Biochemist: Which surface of the target, holo-[acyl-carrier-protein] synthase from Micrococcales, does this nanobody cover?

The target: MIRGIGIDVVNIERFAETIRRTPALVGRLFTAKESEGLTARSLAARFAAKEALAKALGAPGGLAWHDAVIEGGRGEPPVIRLTGTCADRAAQLGATRWHVSLTHDEPVAQAVVILEG

The starting binder: QVQLVESGGGLVQAGGSLRLSCAASERTLSIYTMGWFRQAPGKEREFVAAINWSNGNTDYADSVKGRFTISRDNNKNTISLQMNSLKPEDTAVYYCAATQFAMGLRDEDIYQHWGQGTQVTVSS

Co-folded model of the target and the binder:
Amino acid sequence: MIRGIGIDVVNIERFAETIRRTPALVGRLFTAKESEGLTARSLAARFAAKEALAKALGAPGGLAWHDAVIEGGRGEPPVIRLTGTCADRAAQLGATRWHVSLTHDEPVAQAVVILEG
Amino acid sequence: QVQLVESGGGLVQAGGSLRLSCAASERTLSIYTMGWFRQAPGKEREFVAAINWSNGNTDYADSVKGRFTISRDNNKNTISLQMNSLKPEDTAVYYCAATQFAMGLRDEDIYQHWGQGTQVTVSS
């Protein structure tokens, strides 16, 4: 059963401007491992994934950025690993599996998240 | 270019109520989460409440849960903060803010647009 669905679209240049203006935001949005070596385009797509996840969870507030870690890439399908606040919320919704898909085509990056349970 | 204008601040006695409003200049609030922050003299600005415009989901700081209610009005392009059972500790300048982010809503650094603030003073 689908327990949630979320989609997000991120303007890549506006995202890059935001993190350039507030560099500390990168560490707030991503773990060091998540952000290491990634371009602004790649970070924008992963940000879209975290945002799509938050929407799939019902955007309840209180969700921590590092509790939703995007793994994979470079020929591997991306996956989301949930812990803490995000895992707790997924459990409240009866979700036991989740799926993510990412894409980008200038000027935007997009992500969709589906929760199943 | 979103402009936010707060109103409804004032002086009220402890135990009283006050309703703040925030009007937005943009018609496309559906992509935003709207929030209220407050800053007391000599203190850091702190999160009060937020509402996701599209689905109506809310979040509240622990210090205001049960006393404050955030709401939205699609027709007037506004959000409101109903503040009941006010305490002297609620005295602050209250700011309306908006963000396109759905996560991290208690972090003021993600809010992209801010109003100029409205003073709320709660006397003992």

Structural biologist: It covers a helical face and the neighboring loop, target residues G58 to A64. The binder's CDR2 meets that loop, while CDR3 stretches across the helices. Numbering is sequential along each chain, with no antibody scheme. Every structure and binding outcome here is computed rather than measured.

Biochemist: What does N57A+A102V do?

Structural biologist: It is predicted to bind better and becomes the working design. In CDR2, position 57 trades a hydrogen bond to the backbone of target G58 for packing against target P60, a reasonable partner for a methyl group. In CDR3, V102 keeps the backbone hydrogen bond to target E51. Either replacement could be responsible.

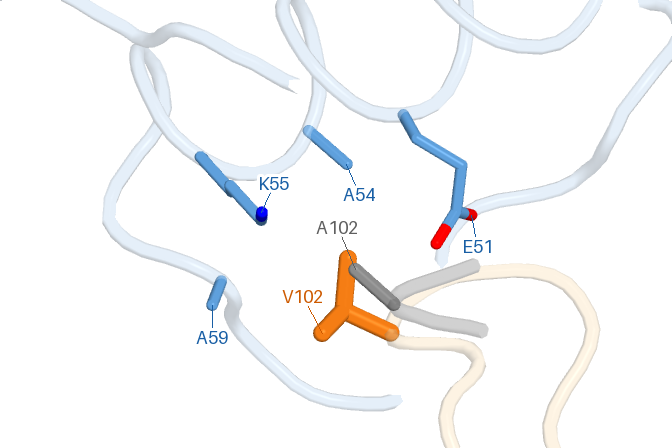
A102V, with the old side chain gray, the new one orange, and target E51, A54, K55 and A59 blue. Here and below, any dashes link polar atoms that lie close in one sampled model; the discussion ignores those that don't recur across predictions.

Biochemist: And D109E?

Structural biologist: It performs about the same in silico, so D109 stays. The longer glutamate still rests against target R28 but loses the salt bridge to it and the contact with target T22. That suggests the bridge adds little.

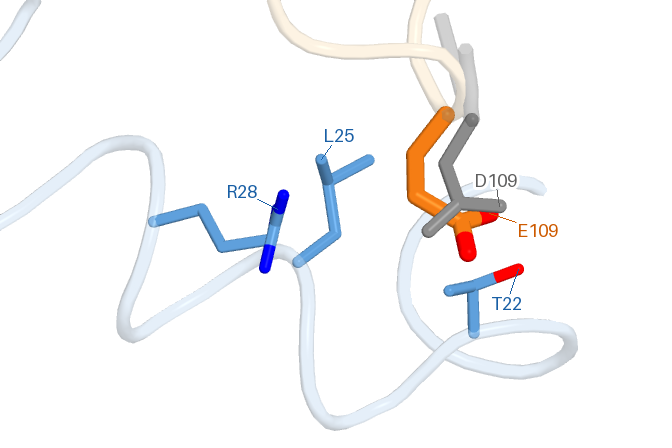
D109E beside target T22, L25 and R28.

Biochemist: How does F101A+D107V+Q112R fare?

Structural biologist: This variant outperforms the working design in silico and takes its place. Without its ring, binder position 101 leaves target F47 and W65 and only grazes E51. V107 lies against target R28 without the former salt bridge, and R112 brings a positive charge near target R14. These changes look unfavorable, so the contacts don't explain the gain.

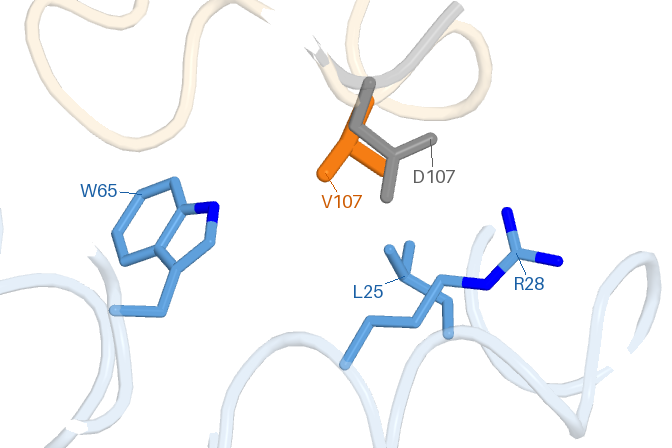
D107V with target L25, R28 and W65.

Biochemist: What about T58Y+D59N+V102W?

Structural biologist: It is predicted to bind far worse and is dropped. Y58 only brushes the target loop, while N59 gains a hydrogen bond to the backbone of target G61. W102 keeps its backbone bond but lies against target K55 and A59 instead of A54 and A59. Tryptophan may be too bulky there, though its effect isn't isolated.

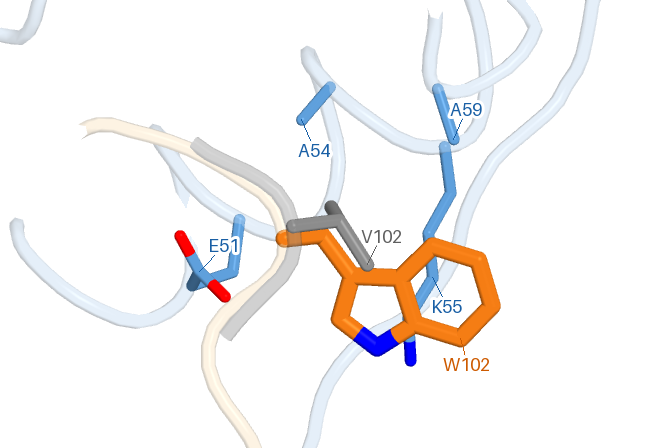
V102W among target E51, A54, K55 and A59.

Biochemist: What happens with G104Y?

Structural biologist: It underperforms badly in silico, so glycine stays. The backbone hydrogen bond from G104 to target L63 gives way to tyrosine packing against target W65. The binder shifts, gaining a salt bridge from its D109 to target R21 but losing contacts with target P60, A64 and T22. Glycine probably lets the two backbones approach closely.

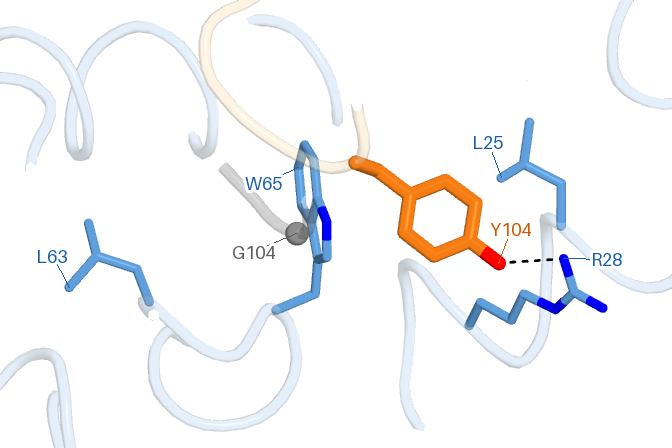
G104Y near target L25, R28, L63 and W65.

Biochemist: And I110L?

Structural biologist: This one is predicted to bind better and is carried forward. Isoleucine leans on target W65, whereas leucine reaches target L25, L29 and F47 as well. Branching farther from the backbone seems to fit this hydrophobic patch. Binder L105 also picks up target G61, although binder G104 loses its bond to target L63.

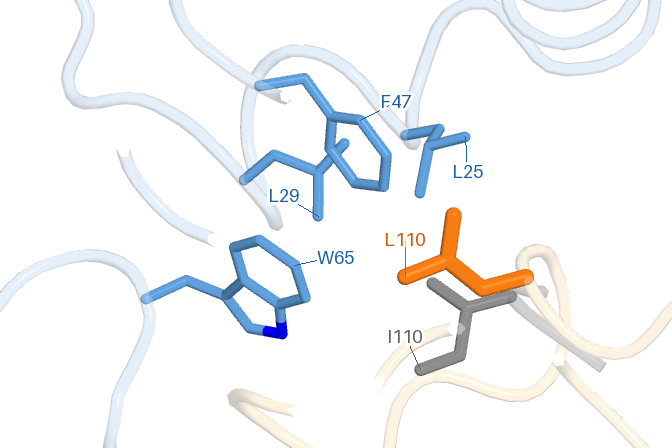
I110L with target L25, L29, F47 and W65.

Biochemist: What does L29P do in the binder's CDR1?

Structural biologist: Predicted binding is essentially unchanged, and the working design keeps leucine. Neither residue makes a lasting contact with the target, which fits that result.

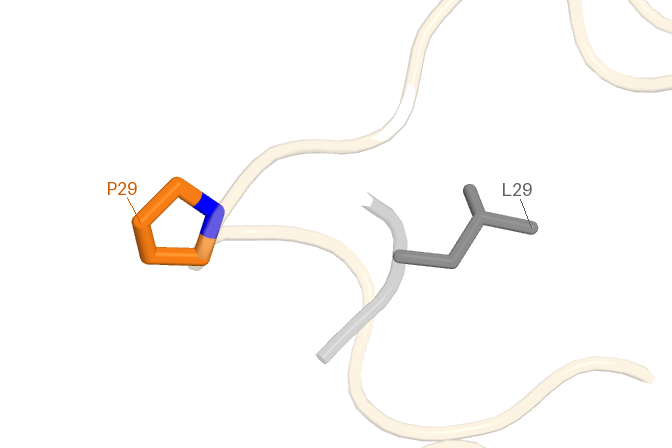
L29P, with the old binder laid onto the new pose and no target residue near enough to draw.

Biochemist: How about D59G+G104S+D109F?

Structural biologist: It underperforms by a wide margin in silico and is set aside. G59 loses a faint touch on the target loop. S104 rests against target W65, where glycine makes a backbone hydrogen bond. F109 abandons the salt bridge with target R28 and reaches R14, F15, T18 and F47, while binder L110 loses target L25. Losing glycine or adding the ring could each disturb CDR3.

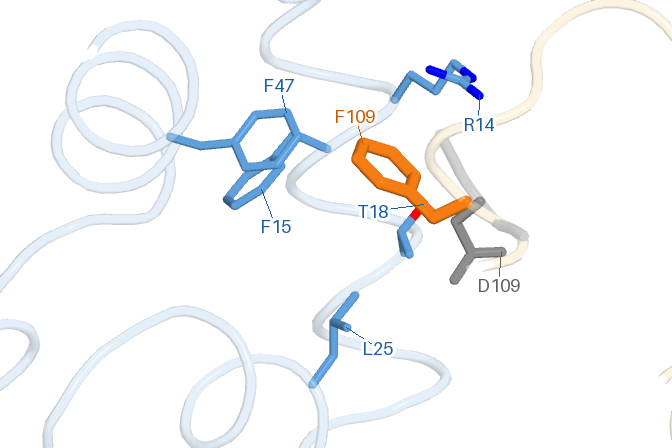
D109F near target R14, F15, T18 and F47, with the old binder laid onto the new pose.

Biochemist: What comes of V102I+M103I?

Structural biologist: The pair is predicted to bind much worse, so neither is kept. I102 adds contact with target A54. M103 lies against target K50, A54, L63 and W65 and bonds to the L63 backbone; I103 loses that bond and turns toward target L29 and F47. A flexible, unbranched chain may suit position 103, but I102 could share the blame.

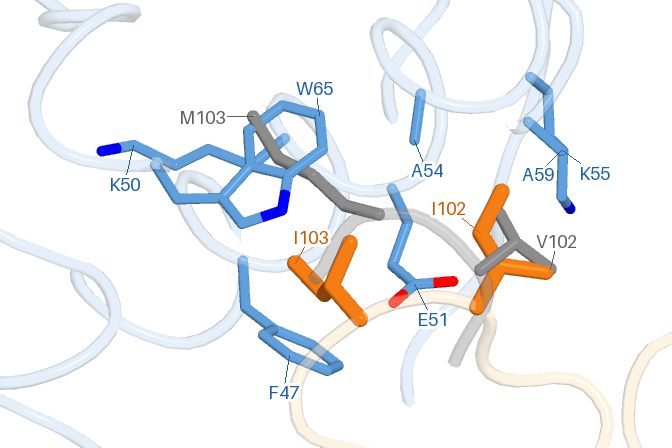
V102I+M103I amid target F47, K50, E51, A54 and W65.

Biochemist: And T58I+D109S+L110W?

Structural biologist: In silico it underperforms heavily, and the working design stands. I58 loses a slight contact with target P60, and S109 exchanges the salt bridge to target R28 for contact with T18. W110 reaches target F15 and T18 but leaves W65. Its large ring may fit the patch poorly, although the replacements can't be separated.

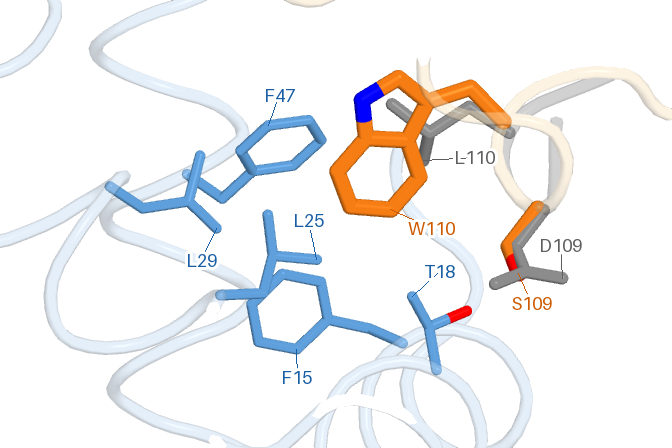
D109S+L110W near target F15, T18, L25, L29 and F47, with the old binder laid onto the new pose.

Biochemist: What does D109G do?

Structural biologist: It outperforms the working design in silico and succeeds it. Aspartate contacts target T22 and L25 and pairs with R28, whereas glycine just skims T18 and L25. The lost contacts don't explain a gain. Perhaps glycine relaxes the loop, or spares a carboxylate from shedding water beside a hydrophobic patch.

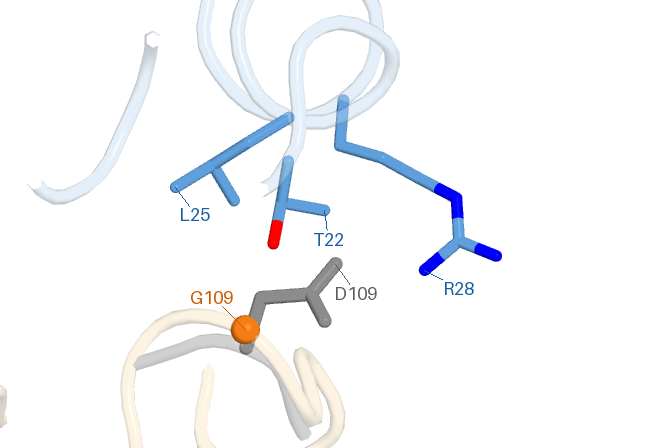
D109G beside target T22, L25 and R28.

Biochemist: How does N55D compare?

Structural biologist: It is predicted to bind far worse, so asparagine remains. N55 hydrogen-bonds to the backbone of target G58 and A59, while aspartate moves to P60 and G61. Binder A57 loses target P60, and binder M103 loses its bond to target L63. An amide can donate hydrogen bonds to backbone carbonyls and a carboxylate cannot, which probably drives the rearrangement.

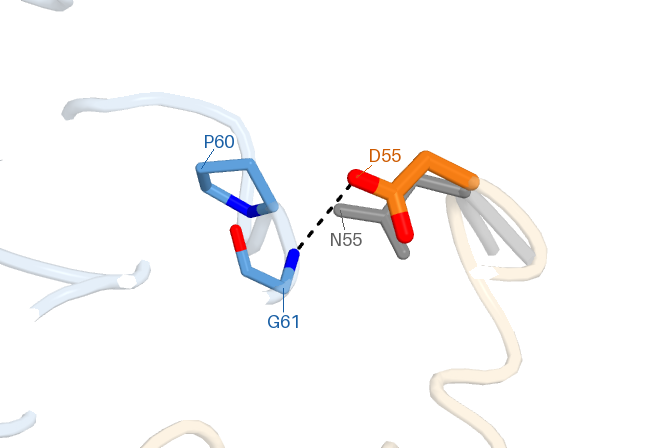
N55D near target P60 and G61, with the old binder laid onto the new pose.

Biochemist: What about N55L+G109M+L110Y?

Structural biologist: That variant underperforms severely in silico and is discarded. L55 cannot make asparagine's side-chain hydrogen bonds. M109 settles against target R14, F15 and F47, while Y110 leaves target L25, L29 and W65 and hydrogen-bonds to D8. The binder shifts as a whole, plausibly because two anchors are disturbed together.

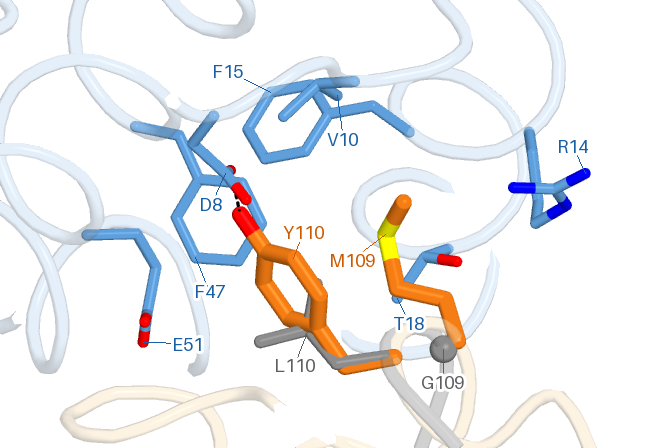
G109M+L110Y near target D8, R14, F15, F47 and E51, with the old binder laid onto the new pose.

Biochemist: And A57V?

Structural biologist: It is predicted to bind worse, and alanine stays. Valine still touches target P60, but hydrogen bonds disappear between binder N55 and target G58, and between binder G104 and target W65. The extra bulk may nudge the loops out of position.

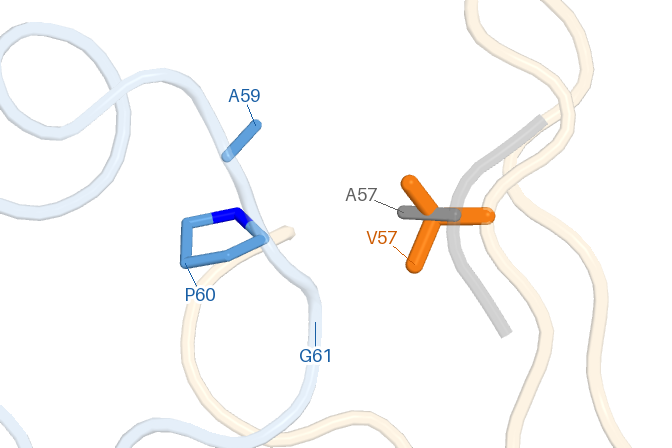
A57V with target A59, P60 and G61.

Biochemist: What happens with V107D?

Structural biologist: It comes out about level in silico, so valine is retained. Aspartate turns packing against target R28 into a salt bridge and hydrogen-bonds to target W65. However, binder G104 loses its own bond to W65, and binder L110 loses target L29. The gains and losses may cancel.

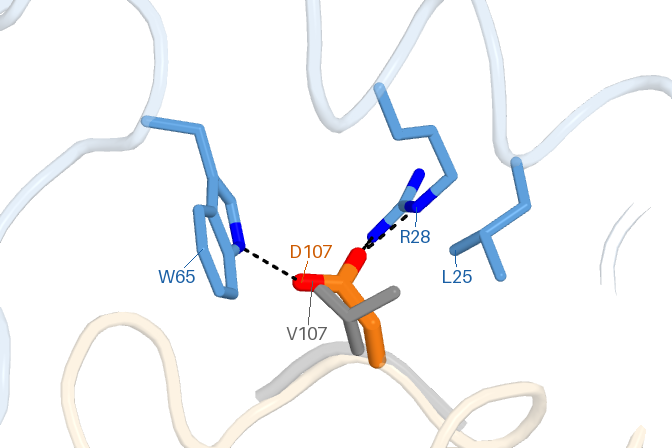
V107D beside target L25, R28 and W65.

Biochemist: Which design is best overall?

Structural biologist: The one carrying N57A+F101A+A102V+D107V+D109G+I110L+Q112R. It is predicted to bind far better than the start, with a confidently modelled interface.

Its sequence: QVQLVESGGGLVQAGGSLRLSCAASERTLSIYTMGWFRQAPGKEREFVAAINWSNGATDYADSVKGRFTISRDNNKNTISLQMNSLKPEDTAVYYCAATQAVMGLRVEGLYRHWGQGTQVTVSS

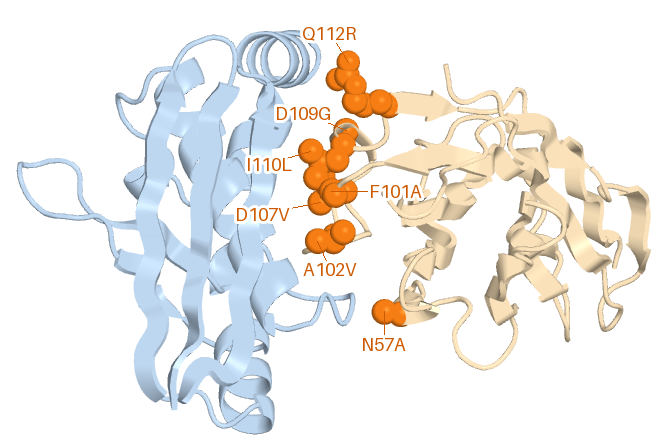
The final complex, with the target pale blue, the binder pale orange, and side chains that differ from the start as orange spheres.

Biochemist: So what does this target want from a binder?

Structural biologist: The predictions favor backbone hydrogen bonds along the target loop and well-fitted hydrophobic side chains against the helices. In CDR2, that means a donor, N55, for target G58 and A59, and a small A57 against target P60. In CDR3, the backbone of V102, M103 and G104 bonds to target E51, L63 and W65, with a modest side chain at 102, an unbranched one at 103 and glycine at 104. Leucine at 110 fits the patch of target L25, L29, F47 and W65, and glycine is favored beside it at 109.

Salt bridges to target R28 bring no clear predicted benefit. The predictions argue against an acid at binder position 55 and added bulk at 57 or 104. Less certainly, since those replacements come in combinations, they also disfavor branching at 103 and aromatic rings at 102, 109 or 110.